# Side-chain preferences of a minibinder against aminoacyl carrier protein 2

The target is aminoacyl carrier protein 2 from Bradyrhizobium diazoefficiens. The site is a mostly helical surface with adjoining loop residues, and the binder is an 89-residue helical miniprotein.

Target sequence: MHNTAINVQNRVLSVVRSVLQQNAISADVHPESRLVDIGLSSMGMVELMLKVEAEFDLILPQFEITPENFRSVKAMERMILNQLGSGSG

Starting design: SSEESRRRFDRLKEEAEREFEAAAERAIREGLSEEELIEALKRIMRAAEERAERLLANAGEEGRRLIRKLEAFLTYMSRLMLEEVEEAA

Backbone model:
Amino acid sequence: MHNTAINVQNRVLSVVRSVLQQNAISADVHPESRLVDIGLSSMGMVELMLKVEAEFDLILPQFEITPENFRSVKAMERMILNQLGSGSG
Amino acid sequence: SSEESRRRFDRLKEEAEREFEAAAERAIREGLSEEELIEALKRIMRAAEERAERLLANAGEEGRRLIRKLEAFLTYMSRLMLEEVEEAA
Repeated sequence: MHNTAINVQNRVLSVVRSVLQQNAISADVHPESRLVDIGLSSMGMVELMLKVEAEFDLILPQFEITPENFRSVKAMERMILNQLGSGSG
Repeated sequence: SSEESRRRFDRLKEEAEREFEAAAERAIREGLSEEELIEALKRIMRAAEERAERLLANAGEEGRRLIRKLEAFLTYMSRLMLEEVEEAA
């Protein structure tokens, strides 16, 4: 049931690579890669957000839907861990 | 029906994109305050969300998914427009 930080990062990487493939983008993605620089469009970023919600069974509040939180896999990992870690309140 | 829902989503998205870009361009051209731009963006988002509810809510789970997708897009784009105008100032 619980995920480690490494498990979260690998799951986010997998989701990102899936979205890149769907958008015909051939690029190596590392946790610190800036997704805008790789060529992911604004709609591609939104697809990514929704796939992250589905992967982690989360509904992100609107204040978390920001370019900064989705800049990289590492940024998304940090945001997701905060969401999962705040389960009690 | 799924194709129709996706076509409706695409029209809603394209309309909102045009409205966001026009609001940002006006803000730069006319020197709108941050508060004035935020209000313009909020009106665009609210109108798009109301149209999405009318056009997509009756399409079941796919309609709800597309409404969520539009909401995420509107939130993300409004933040991008604010950043672009701030950088232009």

The site comprises target S42, M43, M45, V46, M49, L50 and E53, together with much of the stretch from I59 to P67. The binder meets it mainly through helix 3, with helix 1 reaching target M43. All structures and changes in binding described here are computed, and none is measured. Each mutant is made from, and compared with, the best design so far, called the working design.

## A72I

Per the model, A72I probably enhances recognition of the target greatly. The alanine, on binder helix 3, only grazes target V46 and I65, whereas isoleucine rests against both and also reaches M49 and L50. The larger branched side chain appears to fill a hydrophobic space that a methyl group leaves open. This mutant becomes the working design.

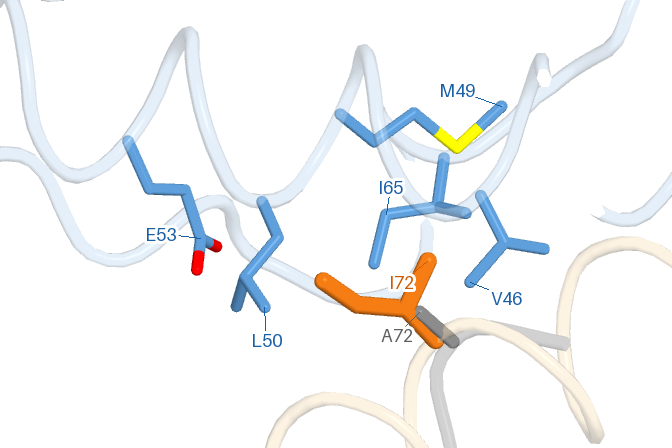
A72I, with the old side chain in gray, the new one in orange, and target V46, M49, L50, E53 and I65 in blue. These views use one predicted model apiece and draw its polar contacts as dashes; the text goes by what most predictions agree on, which may be fewer bonds.

## R68L+F73L

If R68L+F73L is made, binding is likely to be far poorer. On helix 3, R68 forms a salt bridge with target E53, hydrogen-bonds to the backbone of L60 and touches L50, while binder F73 covers target M43 and V46. Leucine offers neither arginine's polar groups nor phenylalanine's broad ring. The mutant cannot be placed reliably on the target, so its contacts are unknown, and neither mutation can be blamed alone. Both are discarded.

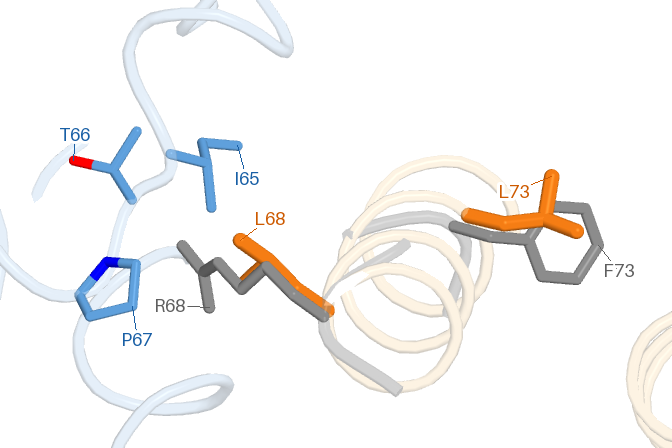
R68L+F73L, with the old binder laid onto the new pose, near target I65, T66 and P67.

## K13L+E49R+K69E

The predicted effect of K13L+E49R+K69E on binding is favorable. On helix 1, leucine keeps the lysine's contact with target M43 and may better suit that nonpolar partner. Binder position 49, on helix 2, makes no lasting contact in either form. On helix 3, K69E gives up a salt bridge with target E47 but still touches L50. Elsewhere, binder T75 gains a hydrogen bond to target Q62, and binder E83 a salt bridge with target R71. The contributions cannot be separated, and all three mutations are carried forward.

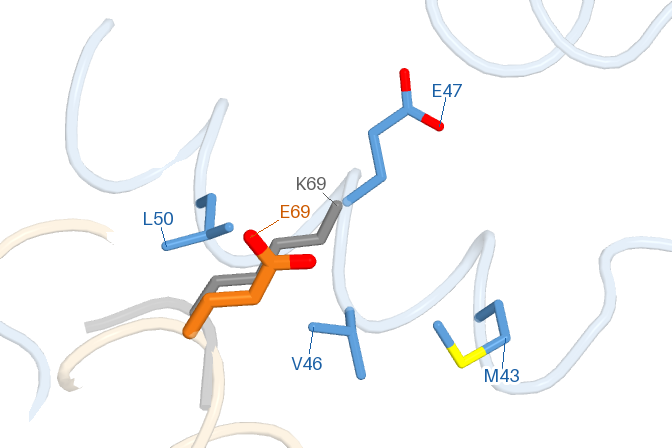
K69E beside target M43, V46, E47 and L50.

## S5L+R79G

Should S5L+R79G be made, recognition is expected to continue largely unaltered. Position 5, on helix 1, has no steady contact before or after. On helix 3, R79 hydrogen-bonds to the backbone of target Q62 and I65 and lies against T66 and P67, while glycine merely brushes P67. A new hydrogen bond from binder E17 to target S42 might offset the loss. The working design is retained.

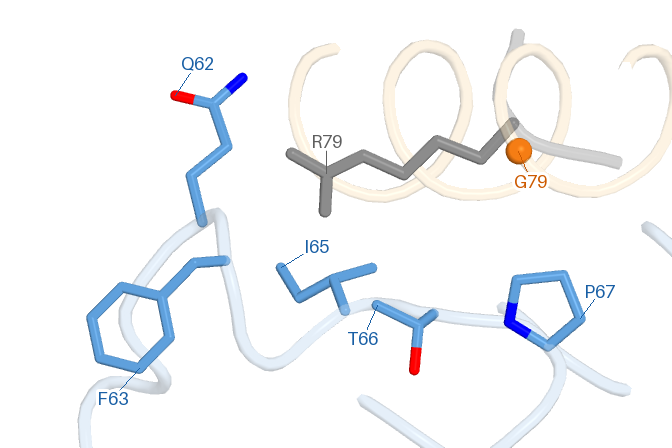
R79G beside target Q62, F63, I65, T66 and P67.

## Y76V+R79V

According to the model, Y76V+R79V probably impairs recognition severely. Y76, on helix 3, spans target S42, M45, M49, T66 and P67. Valine is too short for such a reach, and its side chain cannot replace the hydrogen bonds of binder R79. No dependable pose emerges. Since glycine is tolerated at 79, the missing tyrosine is the likelier cause, although this pair does not isolate it. Neither mutation is kept.

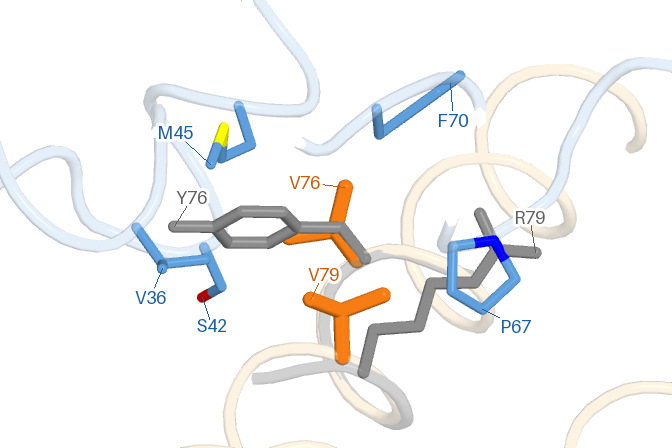
Y76V+R79V, with the old binder superimposed on the new pose, near target V36, S42, M45, P67 and F70.

## Y76M

If Y76M is made, binding is likely to be much poorer. Methionine retains contact with target M49, T66 and P67 but loses S42 and M45. Along the helix, binder T75, R79 and E83 also lose their respective contacts with target Q62, P67 and R71. Hydrophobicity alone seems insufficient here, and the rigid aromatic ring may help seat the whole helix. Tyrosine stays.

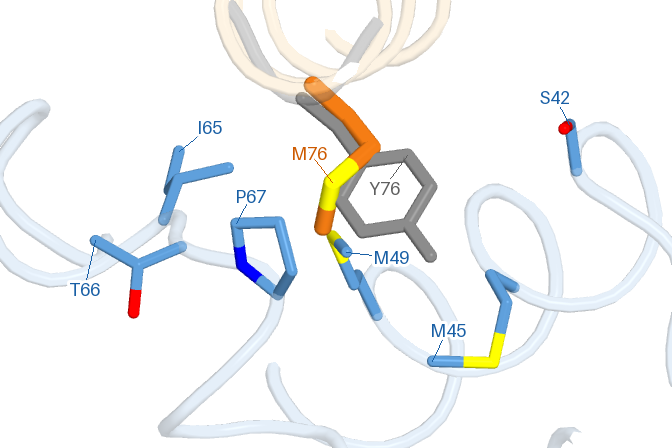
Y76M among target S42, M45, M49, I65, T66 and P67.

## R79G

The computed effect of R79G alone is about neutral. Glycine again gives up the hydrogen bonds to target Q62 and I65 and only skims P67, and binder Y76 loses contact with target S42. No bond from binder E17 appears this time, which suggests that the arginine's contacts need little compensation, perhaps because water can satisfy the same backbone groups. The working design keeps R79.

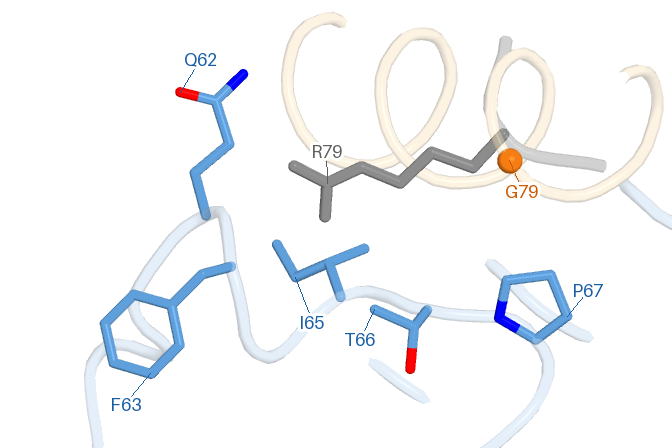
R79G with target Q62, F63, I65, T66 and P67.

## L80V

Should L80V be made, recognition is predicted to remain much the same. Both side chains lean on target P67 from helix 3, so the shorter one apparently suffices. Binder E17 and M77 gain contacts with target S42 as binder Y76 loses its own, and the hydrogen bond from binder T75 to target Q62 disappears. The mutation is not adopted.

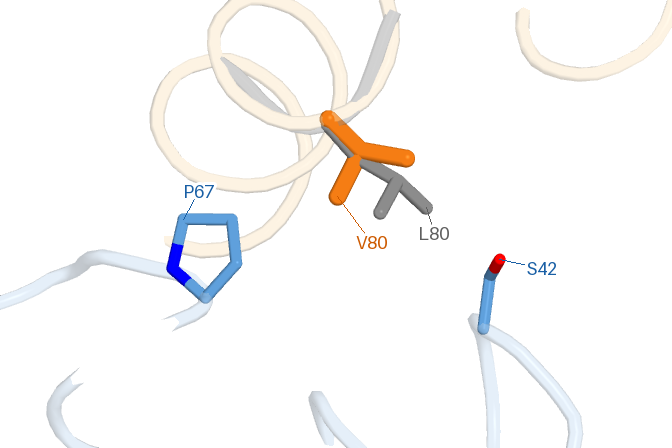
L80V near target S42 and P67.

## I72F+F73V+L80T

Per the model, I72F+F73V+L80T probably impairs recognition greatly. The original residues all make nonpolar contacts: I72 with target V46, M49, L50 and I65, F73 with target M43 and V46, and L80 with target P67. Phenylalanine may crowd the first position, valine may underfill the second, and threonine adds polarity to the third. Without a trustworthy pose these explanations remain conjecture, and the mutant is set aside.

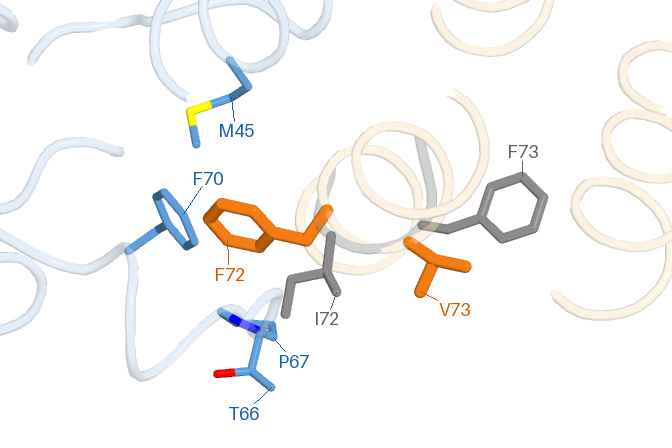
I72F+F73V, with the old binder overlaid on the new pose, near target M45, T66, P67 and F70.

## L13V+L80V

If L13V+L80V is made, binding is likely to be comparable. The valines preserve the leucines' contacts with target M43 and P67, respectively, suggesting some freedom of size at both positions. Binder F9 gains contact with target M43, and binder E17 and M77 again replace Y76 at target S42. Binder R68 loses its hydrogen bond to target L60. The working design is unchanged.

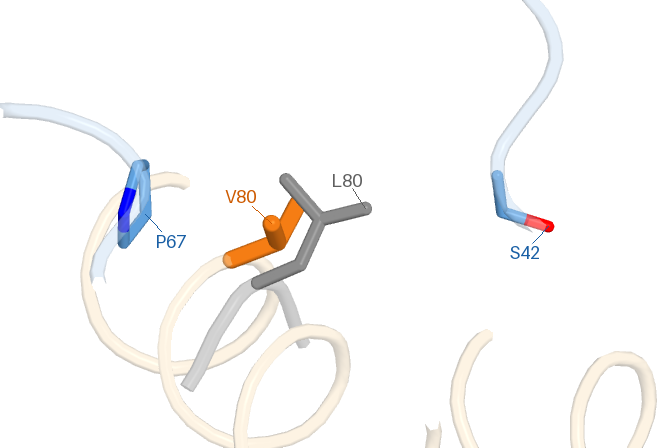
L80V with target S42 and P67.

## E69K+M77N

The modelled effect of E69K+M77N on binding is slightly favorable. The restored lysine lies against target V46 as well as L50, although its earlier salt bridge does not return. At position 77, also on helix 3, asparagine makes only glancing contact with target S42, as methionine does. Binder E17 gains a hydrogen bond to that serine. The added packing may help, but neither mutation is tested alone. Both enter the working design.

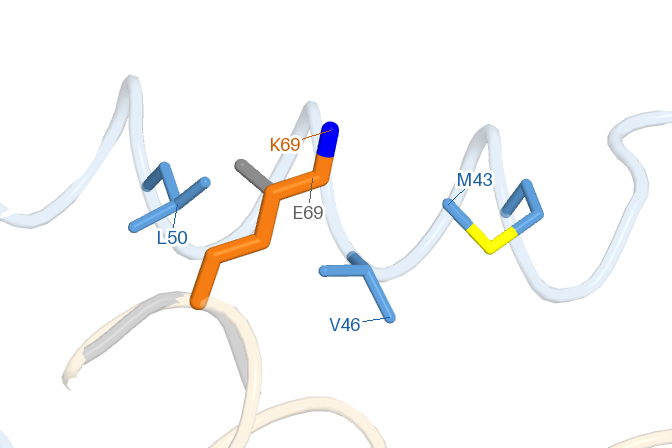
E69K beside target M43, V46 and L50.

## R68Y

Should R68Y be made, recognition is expected to be essentially unaltered. Tyrosine trades the salt bridge with target E53 and the backbone bond to L60 for packing against L50 and E53 and a hydrogen bond to E53. Binder R79 gains contact with target T66, while binder L13 and F73 lose target M43 and binder I72 loses target L50. These exchanges seem to balance, and R68 remains.

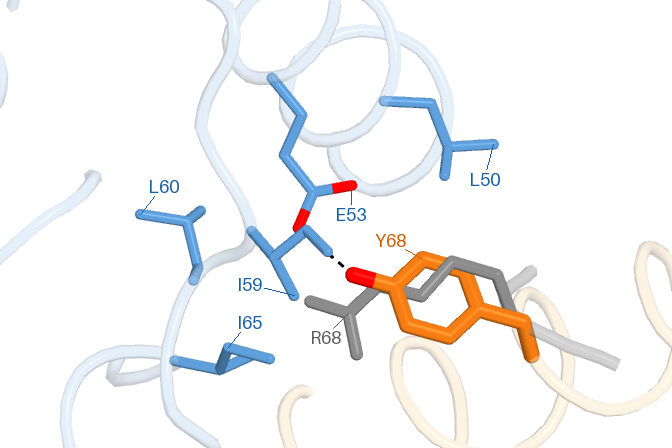
R68Y among target L50, E53, I59, L60 and I65.

## F73I+T75Q

In the model, F73I+T75Q probably impairs recognition sharply. Isoleucine keeps target V46 but loses M43, while glutamine at helix 3 position 75 touches target Q62 in addition to I65. Binder L13, E17 and Y76 lose their respective contacts with target M43, S42 and T66, though binder R79 picks up the last. Uncovering target M43 may contribute, but R68Y does so without a predicted penalty, so the contacts do not fully explain the result. The pair is dropped.

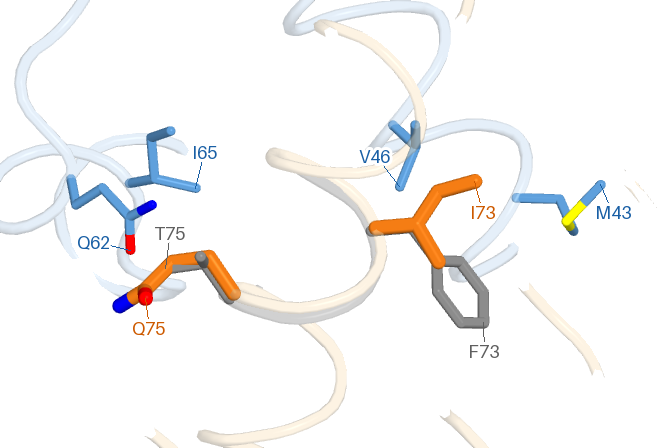
F73I+T75Q beside target M43, V46, Q62 and I65.

## K69V

If K69V is made, binding is likely to be similar. Valine holds target L50 but not V46, and binder Y76 loses contact with target S42. A positive charge at position 69 therefore appears unnecessary. The working design keeps its lysine.

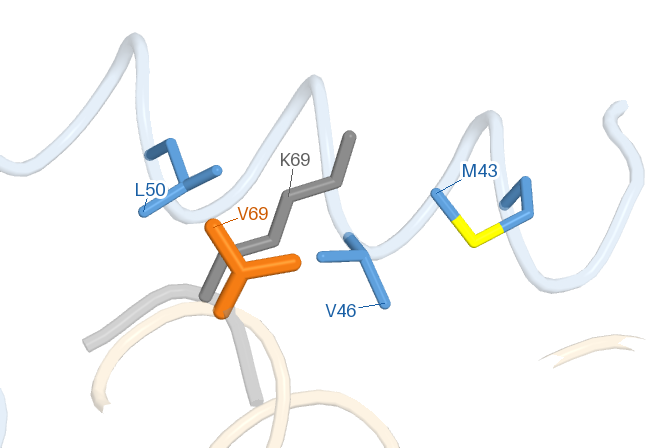
K69V near target M43, V46 and L50.

## What the target asks of a binder

The best design overall is the E69K+M77N mutant, which differs from the start by K13L+E49R+A72I+M77N. It is predicted to bind far better than the start, with a confidently modelled interface.

Final design: SSEESRRRFDRLLEEAEREFEAAAERAIREGLSEEELIEALKRIMRAARERAERLLANAGEEGRRLIRKLEIFLTYNSRLMLEEVEEAA

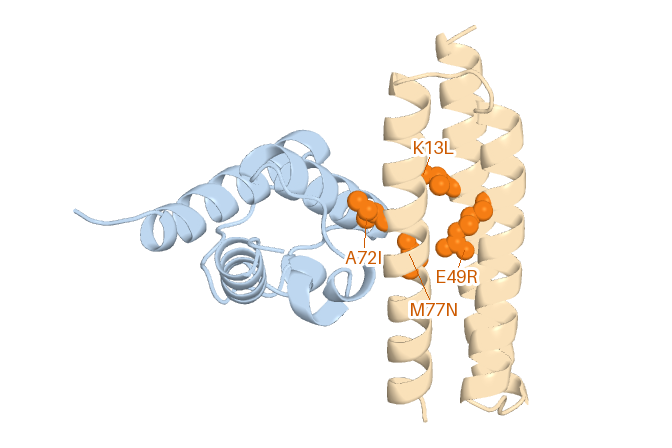
The final complex, with the target in pale blue, the binder in pale orange, and side chains that differ from the start as orange spheres.

The predictions favor an interface carried by binder helix 3, most clearly at positions 72 and 76. They prefer isoleucine to alanine at 72, filling the space among target V46, M49, L50 and I65, and a broad tyrosine ring at 76, reaching from target M45 to P67. They also support keeping phenylalanine at 73, over target M43 and V46, although it is never changed alone.

The surrounding binder positions are more permissive. Position 68 accepts arginine or tyrosine, both able to bond with target E53, and 69 accepts lysine or valine against target L50. Leucine or valine serves at 13 and 80, and 79 tolerates even glycine. The predictions chiefly discourage shrinking 72 to alanine or replacing the ring at 76 with a nonaromatic side chain and, less certainly, enlarging 72 to phenylalanine or removing the ring at 73.